# Designing an antibody against an archaeal cupin domain protein

The target is a cupin domain protein from Archaea: MRDIKVIKKKESKQFFEGDEQCNLYTKTEKMIFGTSSLEPGKEGTIDPGHKYGEEIFFIAKGTVTCQFSKLSKELQEGDAVIIPIGEPHKLVNKSKEPVLVCWALAPPDS

The starting antibody Fv, with each chain numbered sequentially and its residues prefixed H: (heavy) or L: (light), unlike the target's: VH: EVQLQQSGAELVRPGASVKLSCTASGFIFKYYAMHWVKQRPEQGLEWIGRIHTDTGTTRYAPKFQDKATITADTSSNTAYLQLSSLTSEDTAVYYCTRPKDFKLLDLAYWGQGTTLTVSS VL: DIQMTQTTSSLSASLGDRVTISCRASQDINEWVNWYQQKPDGTVKLLIYYASDLQSGVPSRFSGSGSGTDYSLTISNLEQEDIATYFCQQDKIEPFTFGGGTKVEIK

The two are predicted to dock like this:
């Protein structure tokens, strides 16, 4: 049995995808969990999608446009979107306020 | 098969500039960042920076901020490392490398390296 | 910046030996550490990522362990082809940084 583990934000893996600031908190055998923040008018890079996993975005703060291969969705605070296996996607903040997105991918690609 | 083919060895004079290339095949170029790593003789590896080939967005280690310029040409699937104002400290092997996947940034694919010699 | 320290710059071992290479980070890196092998011809290969996950195609005699600031790479049964320099590297935060390397030789 694995121990209960608390992961502080400063302990997360921190990286950028374009102007999207990412914090990857954990990778387990079952899932990856992290967050993305994006300042007004900024955008991330294209995520090509995942071979084995579905990804869920939850909009924790603000508003964001999620661009997919054939359409875009405007997501508001409190919304969730399920991104199917293999679906390319990109975050764009067209608003005047910062956005915070939580994301989970299950299972991980590797 | 993922392949990163780097340009040939360079011999240059102090004060000059040089542009090294890394041509990619076997994957969709705009989906991955391209990274550059420096290795001086008998020294460790130093991360120079990377470019997001989708957006052209770059990040550099502070040490290389005023030394290196990373660019990419998506039409030729080629990343470039330009080094300016060369000194003997720039004599090294330079590697291009690509992460395994989008969210895990472990550098799984490496070019063969390009030797740069800065000699007066 | 996070510094990665490999205090052993070289070591000699016999074929079949268990070899352990240590790496220490200047701060807690929460297992965000990778291990690379560089052969004498300059070829670089990822062995281990996320402290203990084995990269595809890497022989099972390689393993990684550690937590917090202290990490290690173990070769359970040293073979001739394992003559190389081994580098740890943190990818927790840019700039990514490497240890100084540990050269493994056969005595």
């Amino acid at each position: 049995m694995r121990d209960i583990k608390v992961i502080k934000k400063k302990e997360s893996k921190q990286f950028f995808e374009g102007d999207e600031q990412c914090n990857l908190y954990t990778k387990t055998e079952k899932m990856i969990f992290g967050t993305s923040s994006l300042e007004p008018g900024k955008e991330g890079t294209i995520d090509p999608g995942h071979k084995y996993g579905e990804e869920i975005f939850f909009i924790a703060k603000g508003t964001v446009t999620c661009q997919f291969s054939k359409l875009s969705k405007e997501l508001q605070e409190g919304d969730a979107v399920i991104i199917p296996i293999g679906e390319p996607h990109k975050l764009v903040n067209k608003s005047k306020e910062p956005v915070l997105v939580c994301w989970a991918l299950a299972p991980p690609d590797s | 098969e993922v392949q990163l083919q780097q340009s040939g060895a360079e011999l240059v004079r102090p004060g000059a500039s040089v542009k090294l290339s890394c041509t990619a095949s076997g994957f969709i170029f705009k989906y991955y960042a391209m990274h550059w790593v420096k290795q001086r003789p008998e020294q460790g590896l130093e991360w120079i920076g990377r470019i997001h080939t989708d957006t052209g967005t770059t990040r550099y280690a502070p040490k290389f901020q005023d030394k290196a310029t990373i660019t990419a040409d998506t039409s030729s699937n080629t990343a470039y490392l330009q080094l300016s104002s060369l000194t003997s400290e720039d004599t090294a092997v330079y590697y291009c490398t690509r992460p395994k996947d989008f969210k895990l940034l472990d550098l799984a694919y490496w070019g063969q390296g390009t030797t740069l010699t800065v000699s007066s | 910046d996070i510094q990665m320290t490999q205090t052993t710059s070289s070591l000699s071992a016999s074929l079949g030996d268990r070899v352990t290479i240590s790496c220490r980070a200047s701060q807690d890196i929460n297992e965000w550490v990778n291990w690379y092998q560089q052969k004498p011809d300059g070829t670089v290969k990822l062995l281990i990522y996320y402290a203990s996950d084995l990269q595809s195609g890497v022989p099972s005699r390689f393993s990684g362990s550690g937590s917090g600031t202290d990490y290690s790479l173990t070769i359970s049964n040293l073979e001739q082809e394992d003559i190389a320099t081994y580098f740890c590297q943190q990818d927790k935060i840019e700039p990514f940084t490497f240890g100084g390397g540990t050269k493994v030789e056969i005595k």

All structures and effects on binding here are computed predictions, not measurements.

## 1. Position L:91

Problem: What happens when D changes to W at position L:91, in CDR-L3?

Solution: The edit is predicted to weaken binding, so the starting design remains the current lead. Aspartate forms a salt bridge with the target's K13 and hydrogen-bonds to it through its own backbone. Tryptophan merely rests against that lysine, probably a poor substitute for a complementary charge.

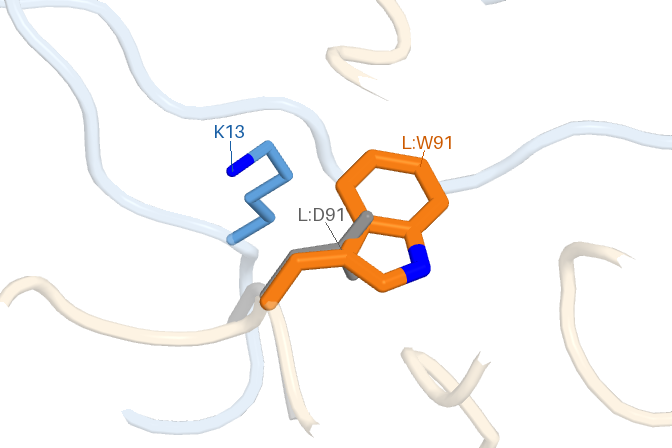
D to W at position L:91 beside K13, with the old side chain gray, the new one orange and the target blue. These views use one predicted model apiece and draw its polar contacts as dashes; the text follows the consensus of the predictions, so the two can differ.

## 2. Position L:32

Problem: How does W to Y at position L:32, in CDR-L1, fare?

Solution: It is expected to hurt and is dropped. Both rings lie against K13 and L24, and tyrosine adds a hydrogen bond to the L24 backbone. H:R50 also gains one to the F16 backbone, but L:N30 loses its bond to the E11 backbone. Accommodating the hydroxyl may cost more than it returns.

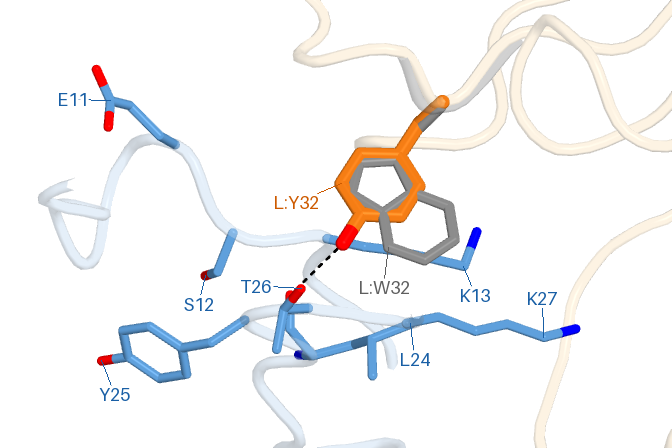
W to Y at position L:32, near E11, K13 and L24.

## 3. Position H:55

Problem: What follows from T to I at position H:55, in CDR-H2?

Solution: Binding is predicted to strengthen, and this variant becomes the current lead. Threonine only grazes G18, G44 and T45, whereas isoleucine settles against E43 and T45. The larger, nonpolar side chain plausibly fills a loosely occupied space beside this target loop.

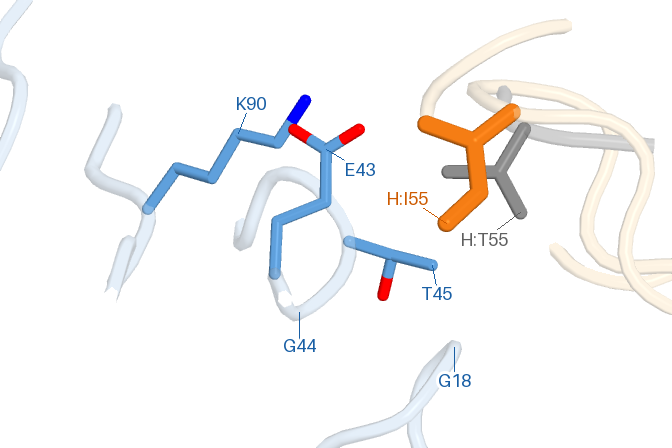
T to I at position H:55, near G18, E43, G44 and T45.

## 4. Positions H:102 and L:32

Problem: What comes of combining F to T at position H:102, in CDR-H3, with W to F at position L:32?

Solution: The pair is expected to help, and both edits enter the current lead. H:F102 touches E17, I46, D47 and P48; threonine keeps P48 and hydrogen-bonds to D47. L:F32 preserves the contacts with K13 and L24.

Nearby, H:K103 gives up its salt bridge to D47 while reaching I32 and L105, and the H:L104 backbone gains a hydrogen bond to K13. H:T57 loses touch with G18. The smaller side chains may let CDR-H3 seat better, but neither edit can be credited alone.

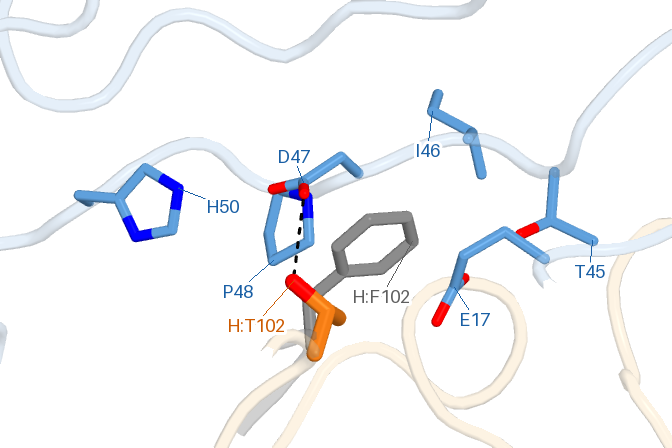
F to T at position H:102, near E17, I46, D47 and P48.

## 5. Position H:31

Problem: What does Y to D at position H:31, in CDR-H1, do?

Solution: This variant is predicted to weaken binding and is set aside. Tyrosine covers I46, P48 and P88, while aspartate reaches only P48. A short, charged side chain seems ill suited to this nonpolar patch.

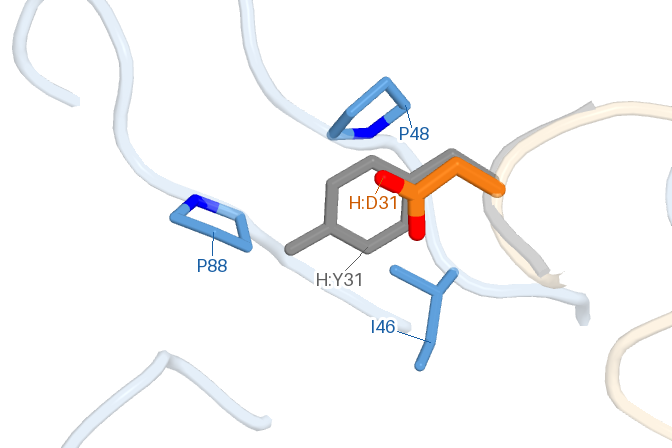
Y to D at position H:31, beside I46, P48 and P88.

## 6. Position L:50

Problem: How does the interface respond to Y to R at position L:50, in CDR-L2?

Solution: The edit is expected to hurt, so tyrosine stays. Its ring lies along K27, and it hydrogen-bonds to that residue's backbone. Arginine only brushes T26 and K27, perhaps because it brings a positive charge toward a lysine.

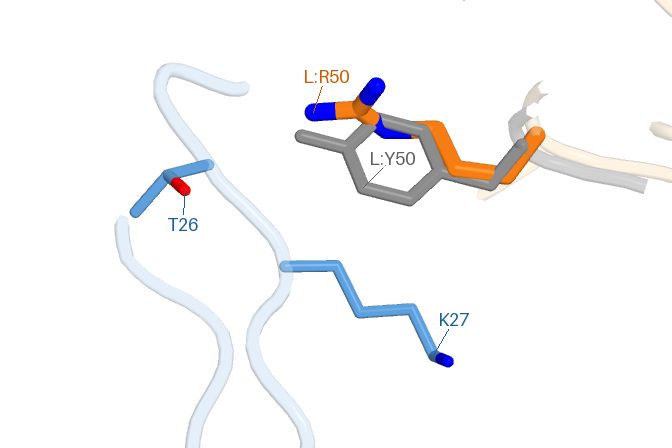
Y to R at position L:50, beside T26 and K27.

## 7. Positions H:31 and H:55

Problem: What results from Y to L at position H:31 together with I to H at position H:55?

Solution: Together they are predicted to weaken binding, and neither is kept. Leucine holds I46 and P48 but loses P88. Histidine retains T45, adds G18 and E43, and hydrogen-bonds to the E43 backbone. Losing P88 echoes the aspartate variant at H:31, although either edit could be responsible here.

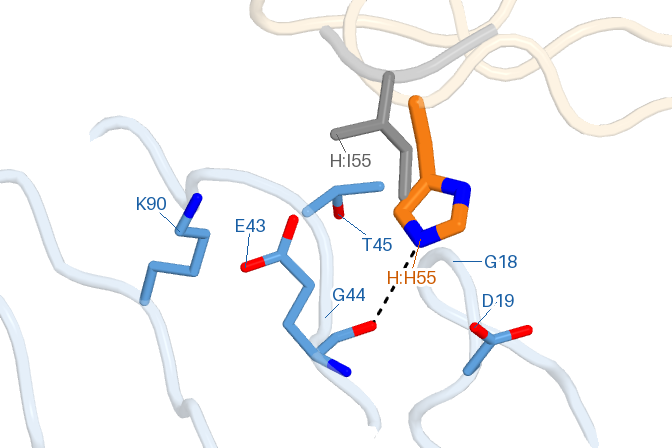
I to H at position H:55, near G18, E43 and T45.

## 8. Position H:54

Problem: What is the effect of D to L at position H:54, in CDR-H2?

Solution: Binding is predicted to weaken sharply, and the current lead stands. Aspartate touches T45 and I46, hydrogen-bonds to the I46 backbone and forms a salt bridge with K90. Leucine keeps only nonpolar contact with I46.

Elsewhere, L:Y49 reaches K27, but H:Y31 loses P88, and H:H52 loses both E17 and its bond to the F16 backbone. The carboxylate appears to anchor its neighbors as well as itself.

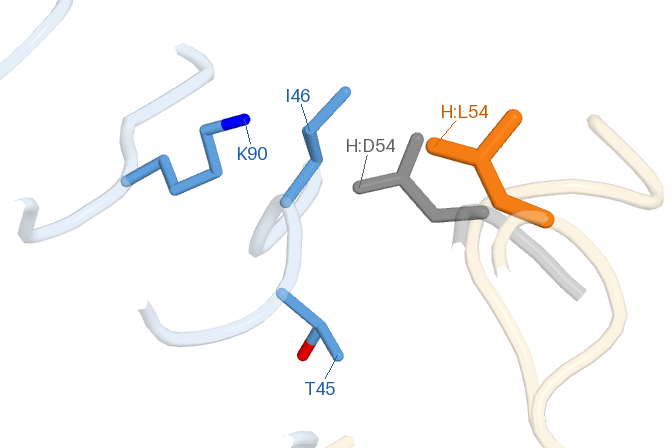
D to L at position H:54, beside T45, I46 and K90.

## 9. Position L:31

Problem: How does E to I at position L:31, in CDR-L1, turn out?

Solution: It is expected to hurt and is discarded. Neither side chain makes lasting contact with the target, so the contacts do not explain the result.

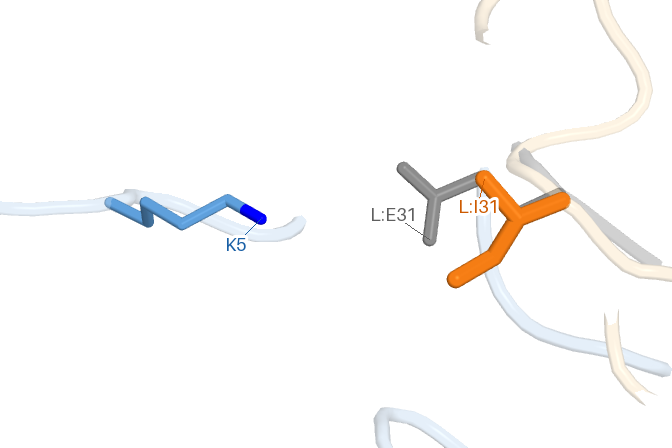
E to I at position L:31, shown with K5.

## 10. Position H:105

Problem: What happens with L to F at position H:105, in CDR-H3?

Solution: The edit is predicted to weaken binding, so leucine remains. Leucine touches both K13 and F15; phenylalanine keeps only F15.

CDR-H2 also rearranges. H:H52 trades its E17 contact and its bonds to the F16 and G18 backbones for a hydrogen bond to T45, while H:R50 engages F16 and E17. The bulkier ring may push the heavy chain into a poorer fit.

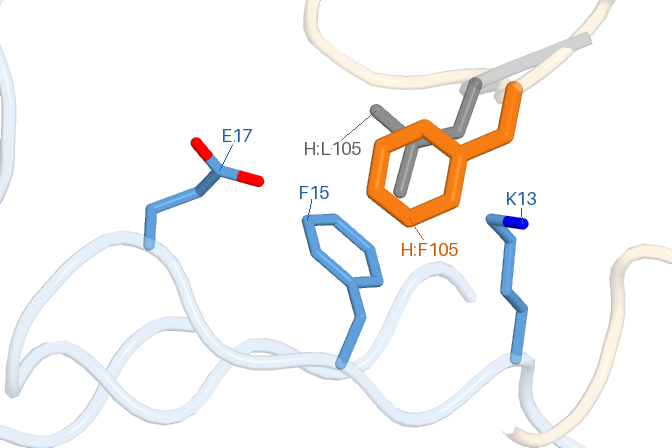
L to F at position H:105, near K13, F15 and E17.

## 11. Positions H:104 and L:32

Problem: What follows from L to V at position H:104, in CDR-H3, combined with F to L at position L:32?

Solution: The pair is expected to hurt badly and is rejected. In the current lead, H:L104 lies against K27 and bonds to K13 through its backbone, while L:F32 covers K13 and L24. The variant yields no reliable bound arrangement, so its contacts cannot be read. Shrinking both may undermine this shared region, but their separate effects are unknown.

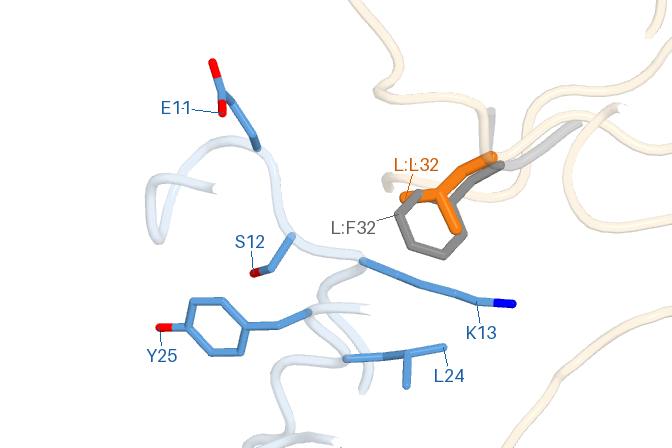
F to L at position L:32, near S12, K13 and L24.

## 12. Position H:32

Problem: What does Y to W at position H:32, in CDR-H1, bring?

Solution: Predicted binding is essentially unchanged, and the edit is not adopted. Tryptophan rests against P48, which tyrosine only skims, but the closer contact apparently adds little.

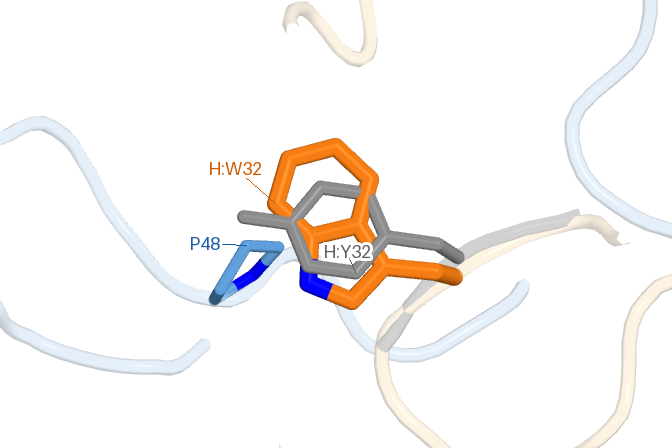
Y to W at position H:32, beside P48.

## 13. Position H:103

Problem: How does K to R at position H:103, in CDR-H3, compare?

Solution: It is expected to make little difference, so lysine stays. Both residues form a salt bridge with E55 and touch the target's H50 and W103. Arginine adds a salt bridge to D47 but loses I32 and L105, changes that may roughly cancel.

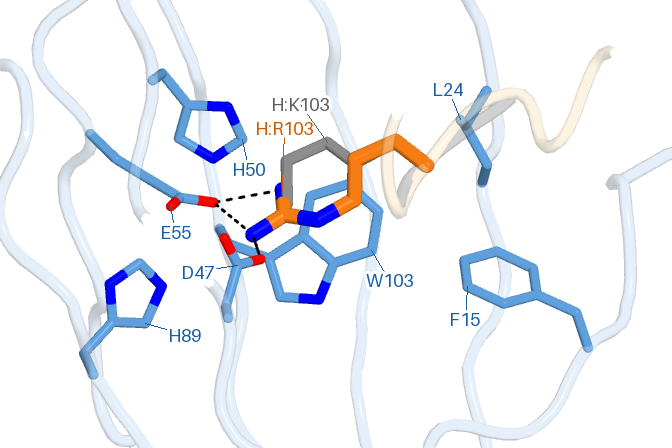
K to R at position H:103, among D47, H50, E55 and W103.

## 14. Positions H:50 and L:50

Problem: What comes of R to H at position H:50, in CDR-H2, with Y to F at position L:50?

Solution: Binding is predicted to stay about level, and neither edit is carried forward. Histidine loses arginine's faint contact with F16. Phenylalanine still lies along K27, without the hydrogen bond. H:T57 regains G18, while the bonds from H:H52 to G18 and H:L104 to K13 disappear. Alongside the arginine variant at L:50, this suggests the ring matters more than its hydroxyl, though the paired edit clouds that reading.

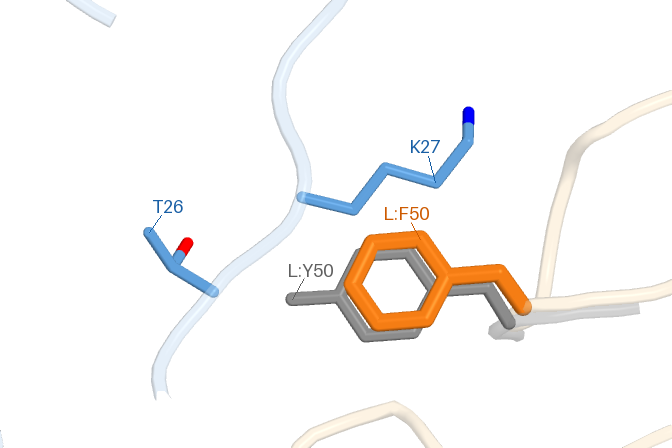
Y to F at position L:50, beside T26 and K27.

## 15. Positions L:55 and L:94

Problem: What results from Q to Y at position L:55, in CDR-L2, plus E to D at position L:94, in CDR-L3?

Solution: The pair is expected neither to help nor to hurt appreciably, and the current lead stands. Position L:55 makes no lasting target contact either way, and aspartate loses only a glancing touch on Q14. H:H52 also loses its bond to the G18 backbone. Both edited positions seem peripheral.

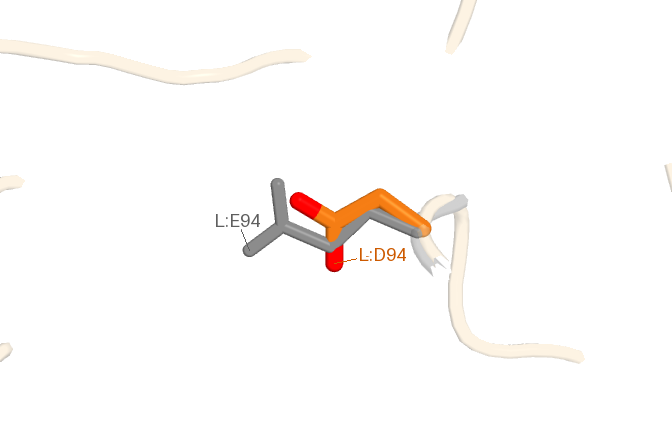
E to D at position L:94, with no target residue near enough to draw.

## 16. Position L:49

Problem: What is the effect of Y to W at position L:49, in the framework?

Solution: It is predicted to weaken binding and is dropped. Tryptophan presses against K27 and S110, which tyrosine only grazes, and H:K100 gains a hydrogen bond to the S110 backbone. Meanwhile, H:K103 leaves I32 and L105 and pairs with D47. The added bulk may displace CDR-H3.

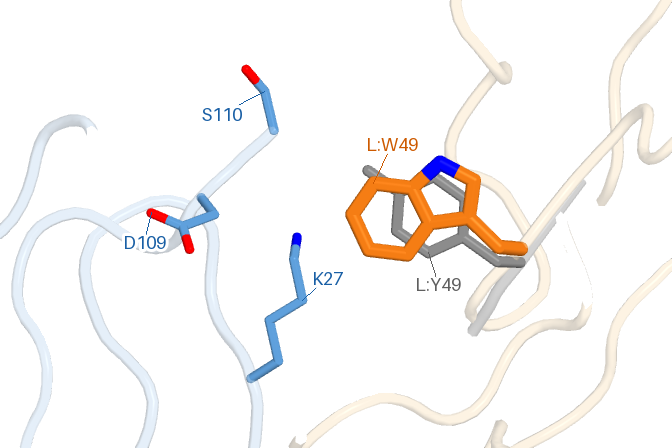
Y to W at position L:49, near K27, D109 and S110.

## 17. Position L:96

Problem: What happens when F changes to W at position L:96, in CDR-L3?

Solution: The edit is expected to help, and this variant becomes the current lead. Phenylalanine makes no lasting target contact, and tryptophan only just reaches K13. So faint a contact hardly explains the gain; the larger ring might instead support the neighboring loops.

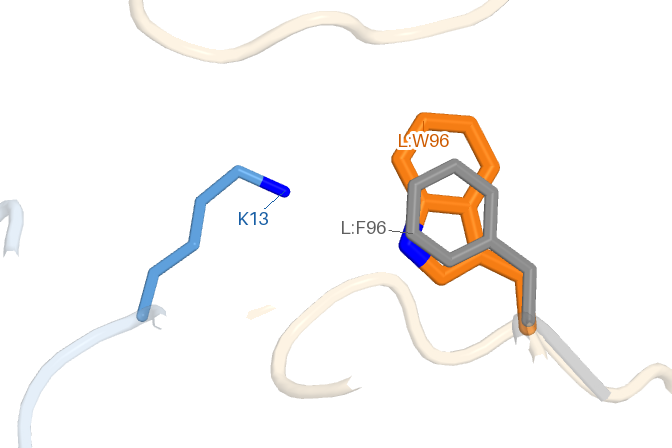
F to W at position L:96, beside K13.

## The final design

The best design carries T to I at position H:55, F to T at position H:102, W to F at position L:32 and F to W at position L:96. It is predicted to bind far more strongly than the starting design, with a confidently modelled interface.

Final sequence: VH: EVQLQQSGAELVRPGASVKLSCTASGFIFKYYAMHWVKQRPEQGLEWIGRIHTDIGTTRYAPKFQDKATITADTSSNTAYLQLSSLTSEDTAVYYCTRPKDTKLLDLAYWGQGTTLTVSS VL: DIQMTQTTSSLSASLGDRVTISCRASQDINEFVNWYQQKPDGTVKLLIYYASDLQSGVPSRFSGSGSGTDYSLTISNLEQEDIATYFCQQDKIEPWTFGGGTKVEIK

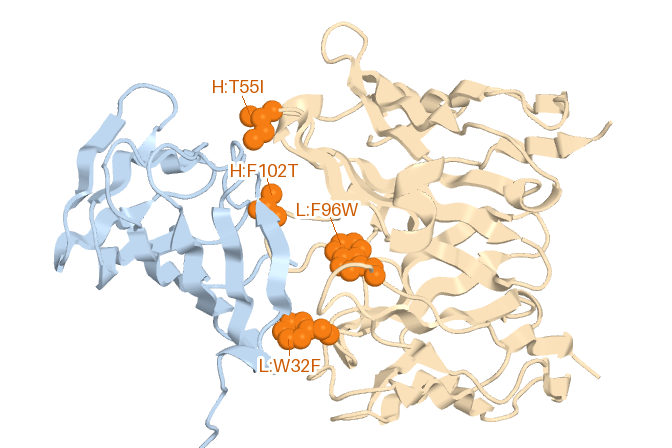
The final complex, with the target pale blue, the binder pale orange and side chains that differ from the start as orange spheres.

## What this target wants

The predictions favor complementary charges at specific sites: aspartate at H:54 for K90 and the I46 backbone, aspartate at L:91 for K13, and lysine or arginine at H:103 for E55. H:H52, L:N30 and L:K92 supply hydrogen bonds to the target backbone, and L:D53 pairs with K27, though none of these is varied.

Around them, the predictions favor closely fitted side chains: tyrosine at H:31 over I46 and P48, isoleucine at H:55 against T45, leucines at H:104 and H:105, an aromatic ring at L:50 along K27, and tryptophan at L:96. Threonine at H:102 and phenylalanine at L:32 are favored as a pair.

They disfavor nonpolar replacements for the aspartates at H:54 and L:91 or the glutamate at L:31, aspartate at H:31, arginine at L:50 and tyrosine at L:32. Extra bulk at H:105 or L:49 is also expected to hurt, as is shrinking H:104 and L:F32 together.